Side-chain substitutions in a minibinder for a RidA family protein

The surface our minibinder covers is a beta strand near the amino terminus of the target, together with the following loop and parts of nearby helices. The target is a RidA family protein from the Bacteroidota/Chlorobiota group. All structures and binding outcomes here are computed, with nothing measured at the bench.

The target sequence is: MSKRINITTGSPWEDKVGYSRAVQVGNIIEVSGTTATDKEGNIVGVNDLYLQTKTIIETVKNVLEDMGSSLKHVVRTRIYTTDISRWEEIGKAHGEFFSTIKPATAMVEISRLVNPDMLVEIEFTAITE

The starting binder, 63 residues long, is: GTEGWTEEDLRYLRMLRRLVRKRGARATVDGEVIFIDYPEENTVWIIRREDLRAFVRRLWRLQ

Here is the predicted structure of the unmutated complex.
Amino acid sequence: MSKRINITTGSPWEDKVGYSRAVQVGNIIEVSGTTATDKEGNIVGVNDLYLQTKTIIETVKNVLEDMGSSLKHVVRTRIYTTDISRWEEIGKAHGEFFSTIKPATAMVEISRLVNPDMLVEIEFTAITE
Amino acid sequence: GTEGWTEEDLRYLRMLRRLVRKRGARATVDGEVIFIDYPEENTVWIIRREDLRAFVRRLWRLQ
């Protein structure tokens, strides 16, 4: 059996809801849906979809590096936004990190995230080989 | 290593080691990252140094 590797941030919600920051089994890494939230719980880039998207990707870059990986291993992004009409702002930030990596990507509109100032949440899958 | 860690961080690291040892786990530090290896579960948990205090407080509440 491949070893399971979990990343945790110590958030009490991880225990209460039952989730990890990221999980790796074998060469597959799954990163939980990420929003533009700083260590103090504040939203980075209120009303700014570009900055929220950039912040999310920077956060996940660091998570992948802690696991010995990098953004170049990302094969999939799933993007959930509360305002699809602003997709170009999200696409600009995403493209700045992924223009050569070109993961399989979906972007869809959802009605709400858990905080109304969160305009976007992104899931990532990476494969290390 | 723990170079540059505060005395408070080192205290929480010792608490972590005691708590996880009860489940047969071992904690090692590599830079800003702590690995907790549960060999009987074939599982490793990764925690950043900056999250250590919150994680230990969470484990303490669960025991």

The binder's third strand pairs with the target strand, joining binder Asn42, Val44 and Ile46 to target Arg4, Asn6 and Thr8 through backbone hydrogen bonds. Its second helix lies over the adjoining loop. We compare each candidate with the baseline, the best design so far, which stays in place until something beats it.

We begin with Trp45Leu + Leu62Asn, and predicted affinity falls. In the baseline, the strand's Trp45 rests against target Asn6 and Thr8, while the helix's Leu62 only grazes target Asp15. The candidate cannot be placed reliably on the target, so we have no new contacts to read and cannot divide the blame.

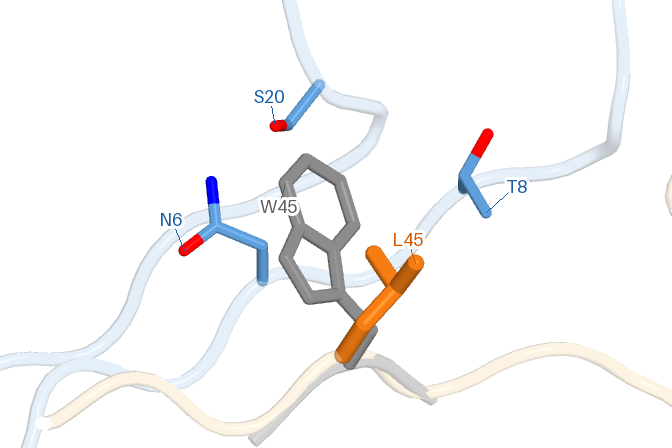
Trp45Leu beside target Asn6, Thr8 and Ser20, with the old side chain gray, the new one orange and target residues blue. These views use one predicted model apiece and draw its polar contacts as dashes; only those that persist from model to model count as bonds in the text.

With Arg48Tyr + Phe55Trp + Arg58Leu, predicted affinity also falls. Binder Arg48 normally forms a salt bridge with target Asp66, and binder Phe55 leans on target Thr8. Binder Arg58 hydrogen-bonds to that threonine, pairs with target Glu14 and touches target Asp15. The new arrangement is uncertain, and any of these substitutions could be responsible.

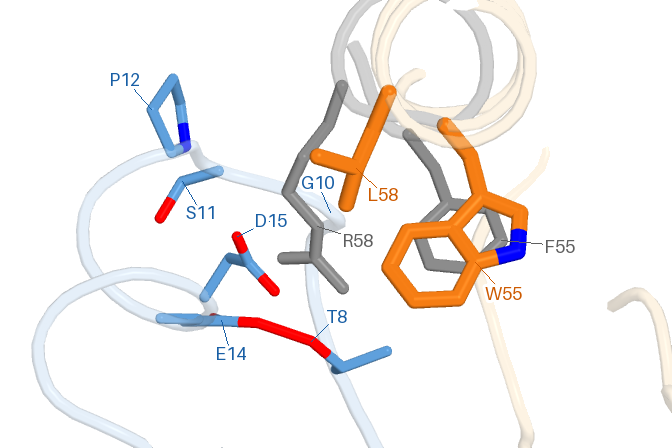
Arg58Leu and Phe55Trp near target Thr8, Glu14 and Asp15.

Trp45Val on its own lowers predicted affinity. No dependable complex emerges, but a small, branched valine probably cannot cover target Asn6 and Thr8 as tryptophan's broad indole ring does.

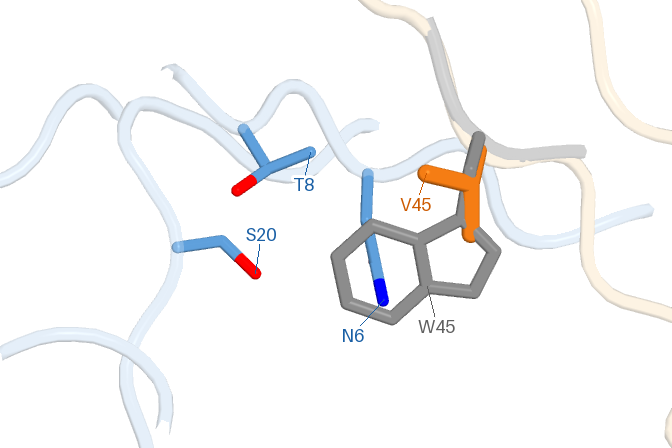
Trp45Val with target Asn6, Thr8 and Ser20.

Next is Asp51Phe + Phe55Tyr + Leu62His, and predicted affinity rises. Along the binder helix, Phe51 takes over the contact with target Thr9, and Tyr55 keeps target Thr8 while adding Gly10. His62 turns a glancing contact with target Asp15 into packing and a hydrogen bond, plausible chemistry for a polar ring beside a carboxylate. Binder Glu50 loses its salt bridge with target Lys39, apparently an affordable cost. The credit belongs to the group, and all three substitutions enter the baseline.

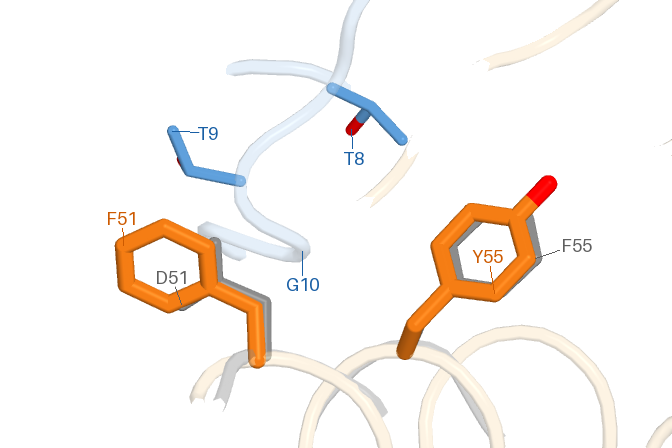
Asp51Phe and Phe55Tyr alongside target Thr8, Thr9 and Gly10.

For Val44Glu + Ile46Ser, predicted affinity falls steeply. The baseline sets binder Val44 against target Lys3, and binder Ile46 against target Ile5 and Ile7. The candidate has no trustworthy placement. Valine and isoleucine both favor strands, so replacing them may weaken the backbone pairing as well as the hydrophobic packing.

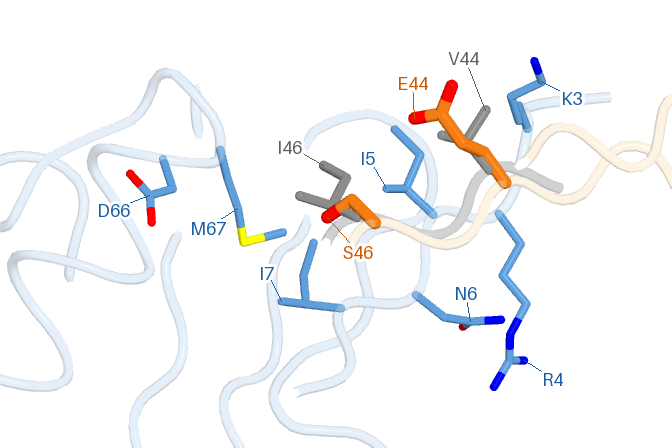
Ile46Ser and Val44Glu opposite target Lys3, Ile5 and Ile7.

Asp37Asn leaves predicted affinity about level and is not kept. This aspartate, on the binder's second strand, only brushes target Lys3 in the baseline, and asparagine finds no lasting partner, so there seems little to lose. Elsewhere, binder Phe51 reaches target Gly10 and binder Arg58 bonds to the backbone of target Thr9 and Ser11, without evident benefit.

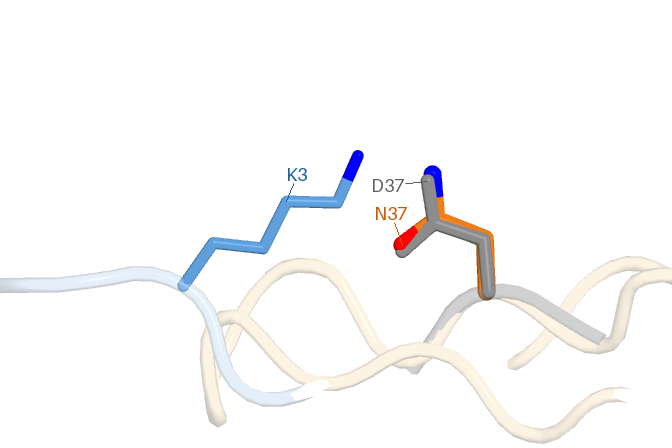
Asp37Asn near target Lys3.

Val33Arg + Ile47Val raises predicted affinity, and both substitutions are carried forward. On the binder's second strand, Val33 hardly reaches target Asp66, whereas the longer arginine lies against it and hydrogen-bonds to its backbone. Binder Val47 keeps isoleucine's contact with target Thr8, and the extra loop contacts of the previous candidate appear here too. The arginine is a tempting explanation, but it is not tested alone.

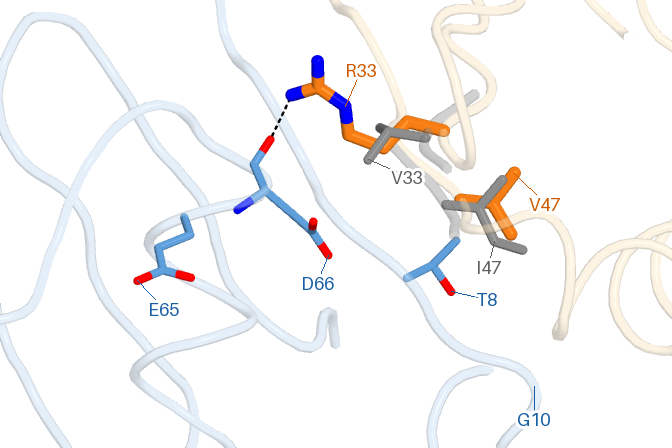
Val33Arg and Ile47Val with target Thr8, Glu65 and Asp66.

Now take Ile46Tyr, where predicted affinity falls sharply. Tyrosine preserves the backbone hydrogen bonds and the contact with target Ile7, but loses target Ile5. The binder helix also gives up some contact with target Thr9 and Gly10. A long, flat ring seems a poor fit where a compact aliphatic side chain meets both target isoleucines.

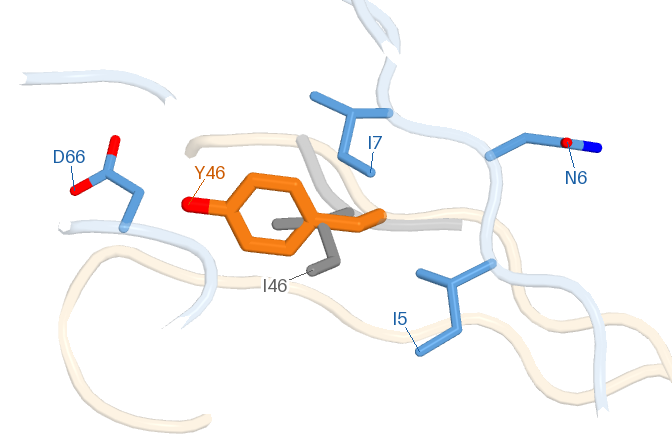
Ile46Tyr facing target Ile5, Asn6 and Ile7.

Phe51Tyr makes no appreciable difference to predicted affinity, so phenylalanine stays. Either ring on the binder helix covers target Thr9 and Gly10. Tyrosine also touches target Lys39, which apparently adds little.

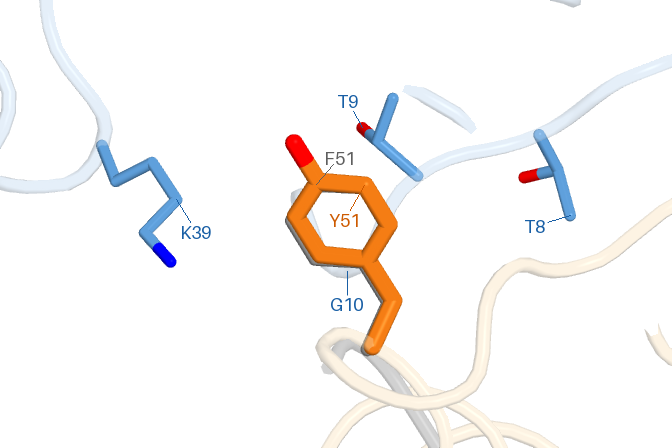
Phe51Tyr beside target Thr9, Gly10 and Lys39.

With Arg58Val, predicted affinity rises, giving us a new baseline. The arginine hydrogen-bonds to target Thr8 and to the backbone of Thr9 and Ser11, while valine retains only the packing against target Asp15. Meanwhile, target Gly10 meets binder Ala54 and Tyr55 in place of Phe51. The contacts alone do not explain the gain. Perhaps a shorter side chain lets the helix settle better, or spares the cost of immobilizing a flexible, charged one.

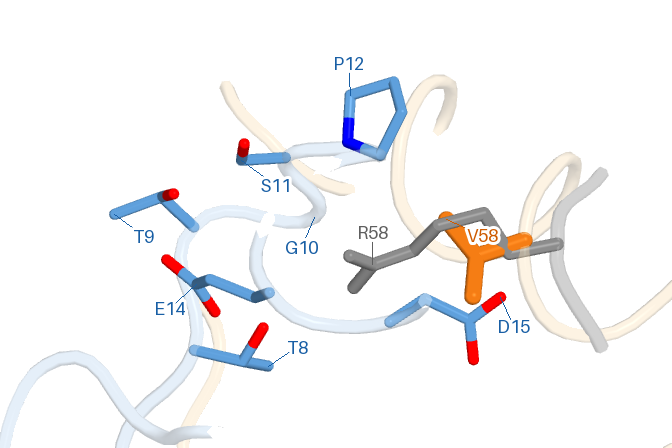
Arg58Val near target Thr8, Thr9, Ser11 and Asp15.

Arg33Ser + Arg48Ile + Ala54Glu brings a large fall in predicted affinity. Binder Ser33 has no steady hold on the target, and Ile48 still touches target Asp66 but cannot form the salt bridge. Binder Val47 also loses target Thr8. Binder Glu54 keeps the contact with target Gly10 and gains a salt bridge to Lys39, which does not rescue the combination. Stripping both arginines from around Asp66 is a plausible cause, though the effects cannot be separated.

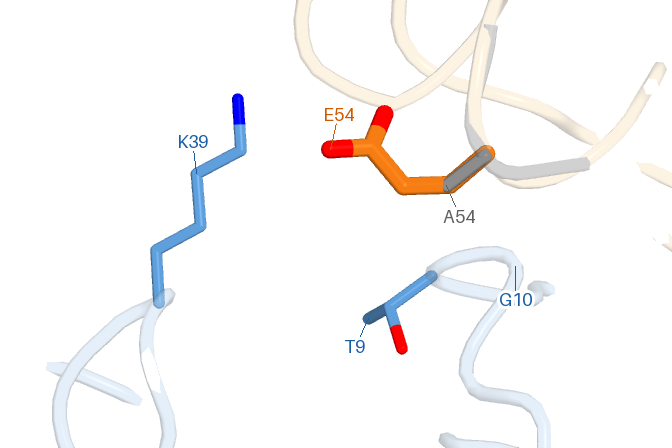
Ala54Glu with target Thr9, Gly10 and Lys39.

On making Ile46Thr, we see predicted affinity fall. Threonine is branched like isoleucine and maintains the strand pairing and the contact with target Ile7, but it is shorter and more polar, and misses target Ile5. As with tyrosine, incomplete hydrophobic packing is the likely problem. A salt bridge appears between binder Asp37 and target Lys3 without making up the difference.

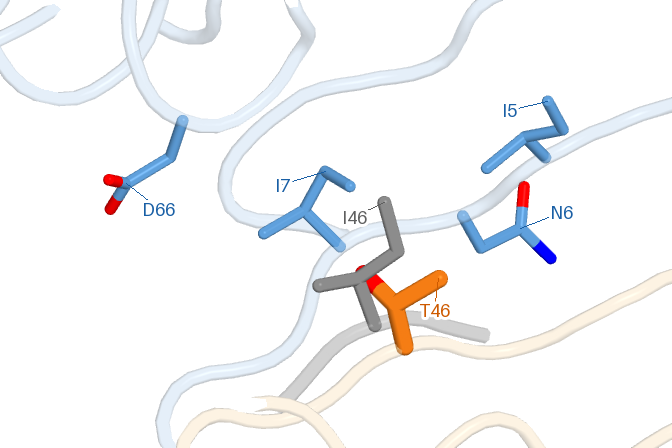
Ile46Thr opposite target Ile5, Asn6 and Ile7.

Asn42Gln + Ile46Ser lowers predicted affinity as well. Binder Asn42 hydrogen-bonds to the backbone of target Met1 and Ser2 and rests on Lys3, all of which glutamine gives up. Binder Ser46 loses both target isoleucines. The bonds between the two backbones survive, suggesting that strand pairing needs support from side chains.

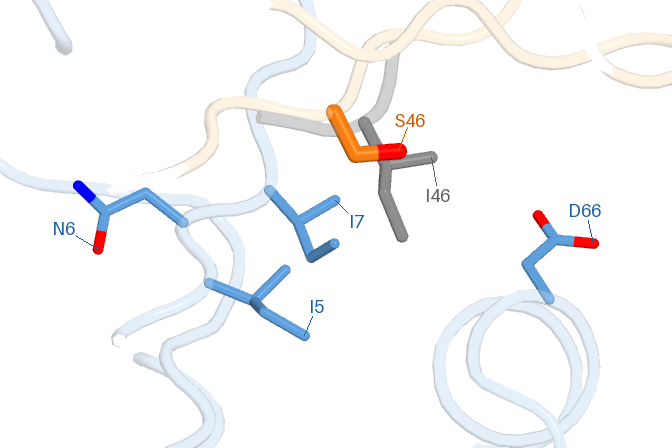
Ile46Ser alongside target Ile5, Asn6 and Ile7.

For Trp45Phe, predicted affinity falls a long way. Phenylalanine still touches target Asn6 and Thr8, and binder Asp37 gains a salt bridge with target Lys3, so the contacts offer no clear reason. Taken with the valine result, this suggests that the indole's size or shape matters, and that being aromatic is not enough.

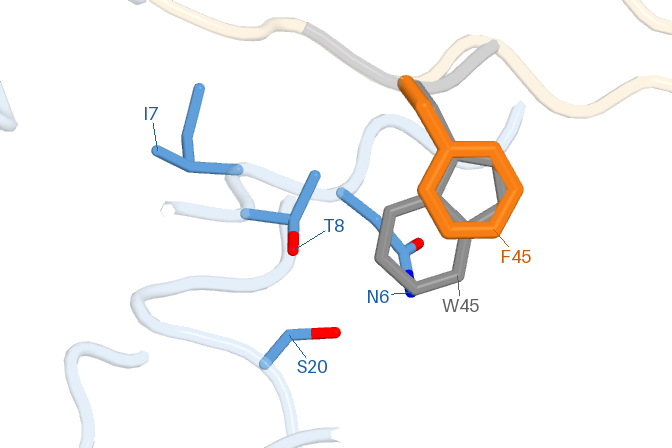
Trp45Phe near target Asn6, Thr8 and Ser20.

Ala54Arg makes predicted affinity rise and joins the baseline. From the binder helix, alanine touches only target Gly10. Arginine stretches along target Thr9, Gly10 and Ser11, hydrogen-bonding to the Thr9 side chain and to the backbone of Thr9 and Lys39. Its reach and its hydrogen-bond donors probably suit the exposed oxygens of these loops.

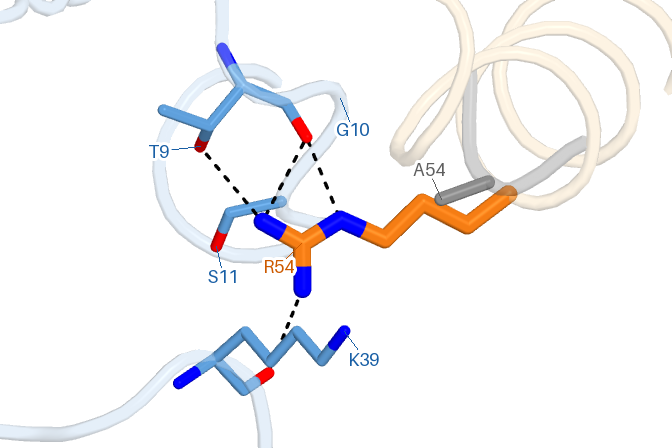
Ala54Arg with target Thr9, Gly10, Ser11 and Lys39.

Phe51Tyr, tried on this baseline, leaves predicted affinity essentially unchanged and is not adopted. Here phenylalanine touches target Thr9 and Lys39, while tyrosine touches only Thr9, and binder Arg54 loses its bond to the Lys39 backbone. Once more, the added hydroxyl seems to offer no net advantage.

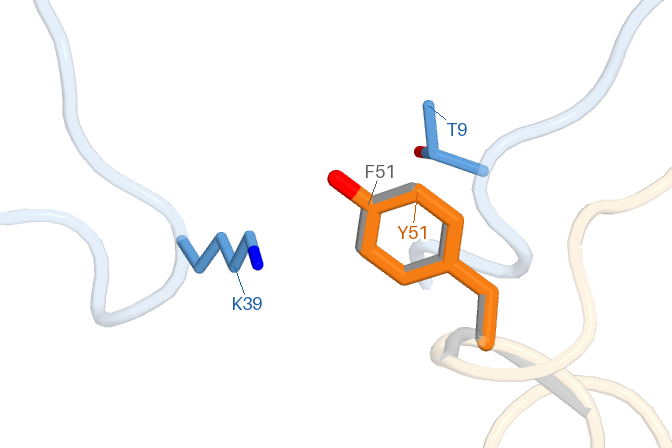
Phe51Tyr next to target Thr9 and Lys39.

The best design overall carries Val33Arg + Ile47Val + Asp51Phe + Ala54Arg + Phe55Tyr + Arg58Val + Leu62His. Its predicted affinity is far above that of the start, and its interface is modelled with confidence.

Its sequence is: GTEGWTEEDLRYLRMLRRLVRKRGARATVDGERIFIDYPEENTVWIVRREFLRRYVRVLWRHQ

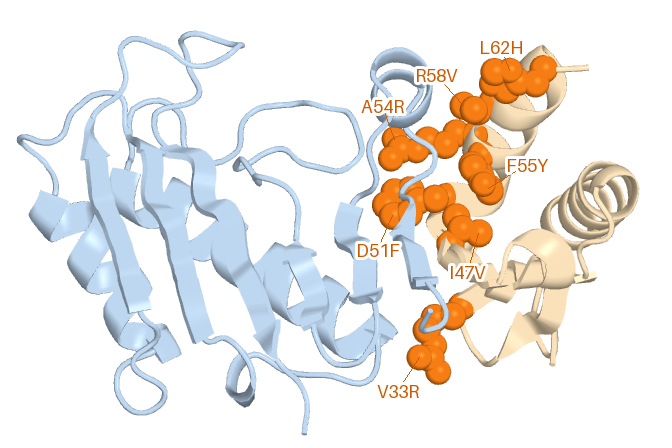
The whole final complex, with the target pale blue, the binder pale orange and side chains that differ from the start as orange spheres.

So what does this target want? The predictions favor a paired binder strand with tryptophan at 45, covering target Asn6 and Thr8, and isoleucine at 46, spanning target Ile5 and Ile7. They also favor binder Asn42 and Val44, and arginines at 33 and 48 beside target Asp66, although that evidence comes from combined substitutions.

On the binder helix, they favor arginine at 54 to reach the target loops, and compact valine over arginine at 58. Phe51, Tyr55 and His62 help as a group, with tyrosine serving about equally at 51. They argue against shrinking the side chain at 45, putting a small polar residue or a bulky tyrosine at 46, and assuming that an extra hydrogen bond or salt bridge will raise predicted affinity.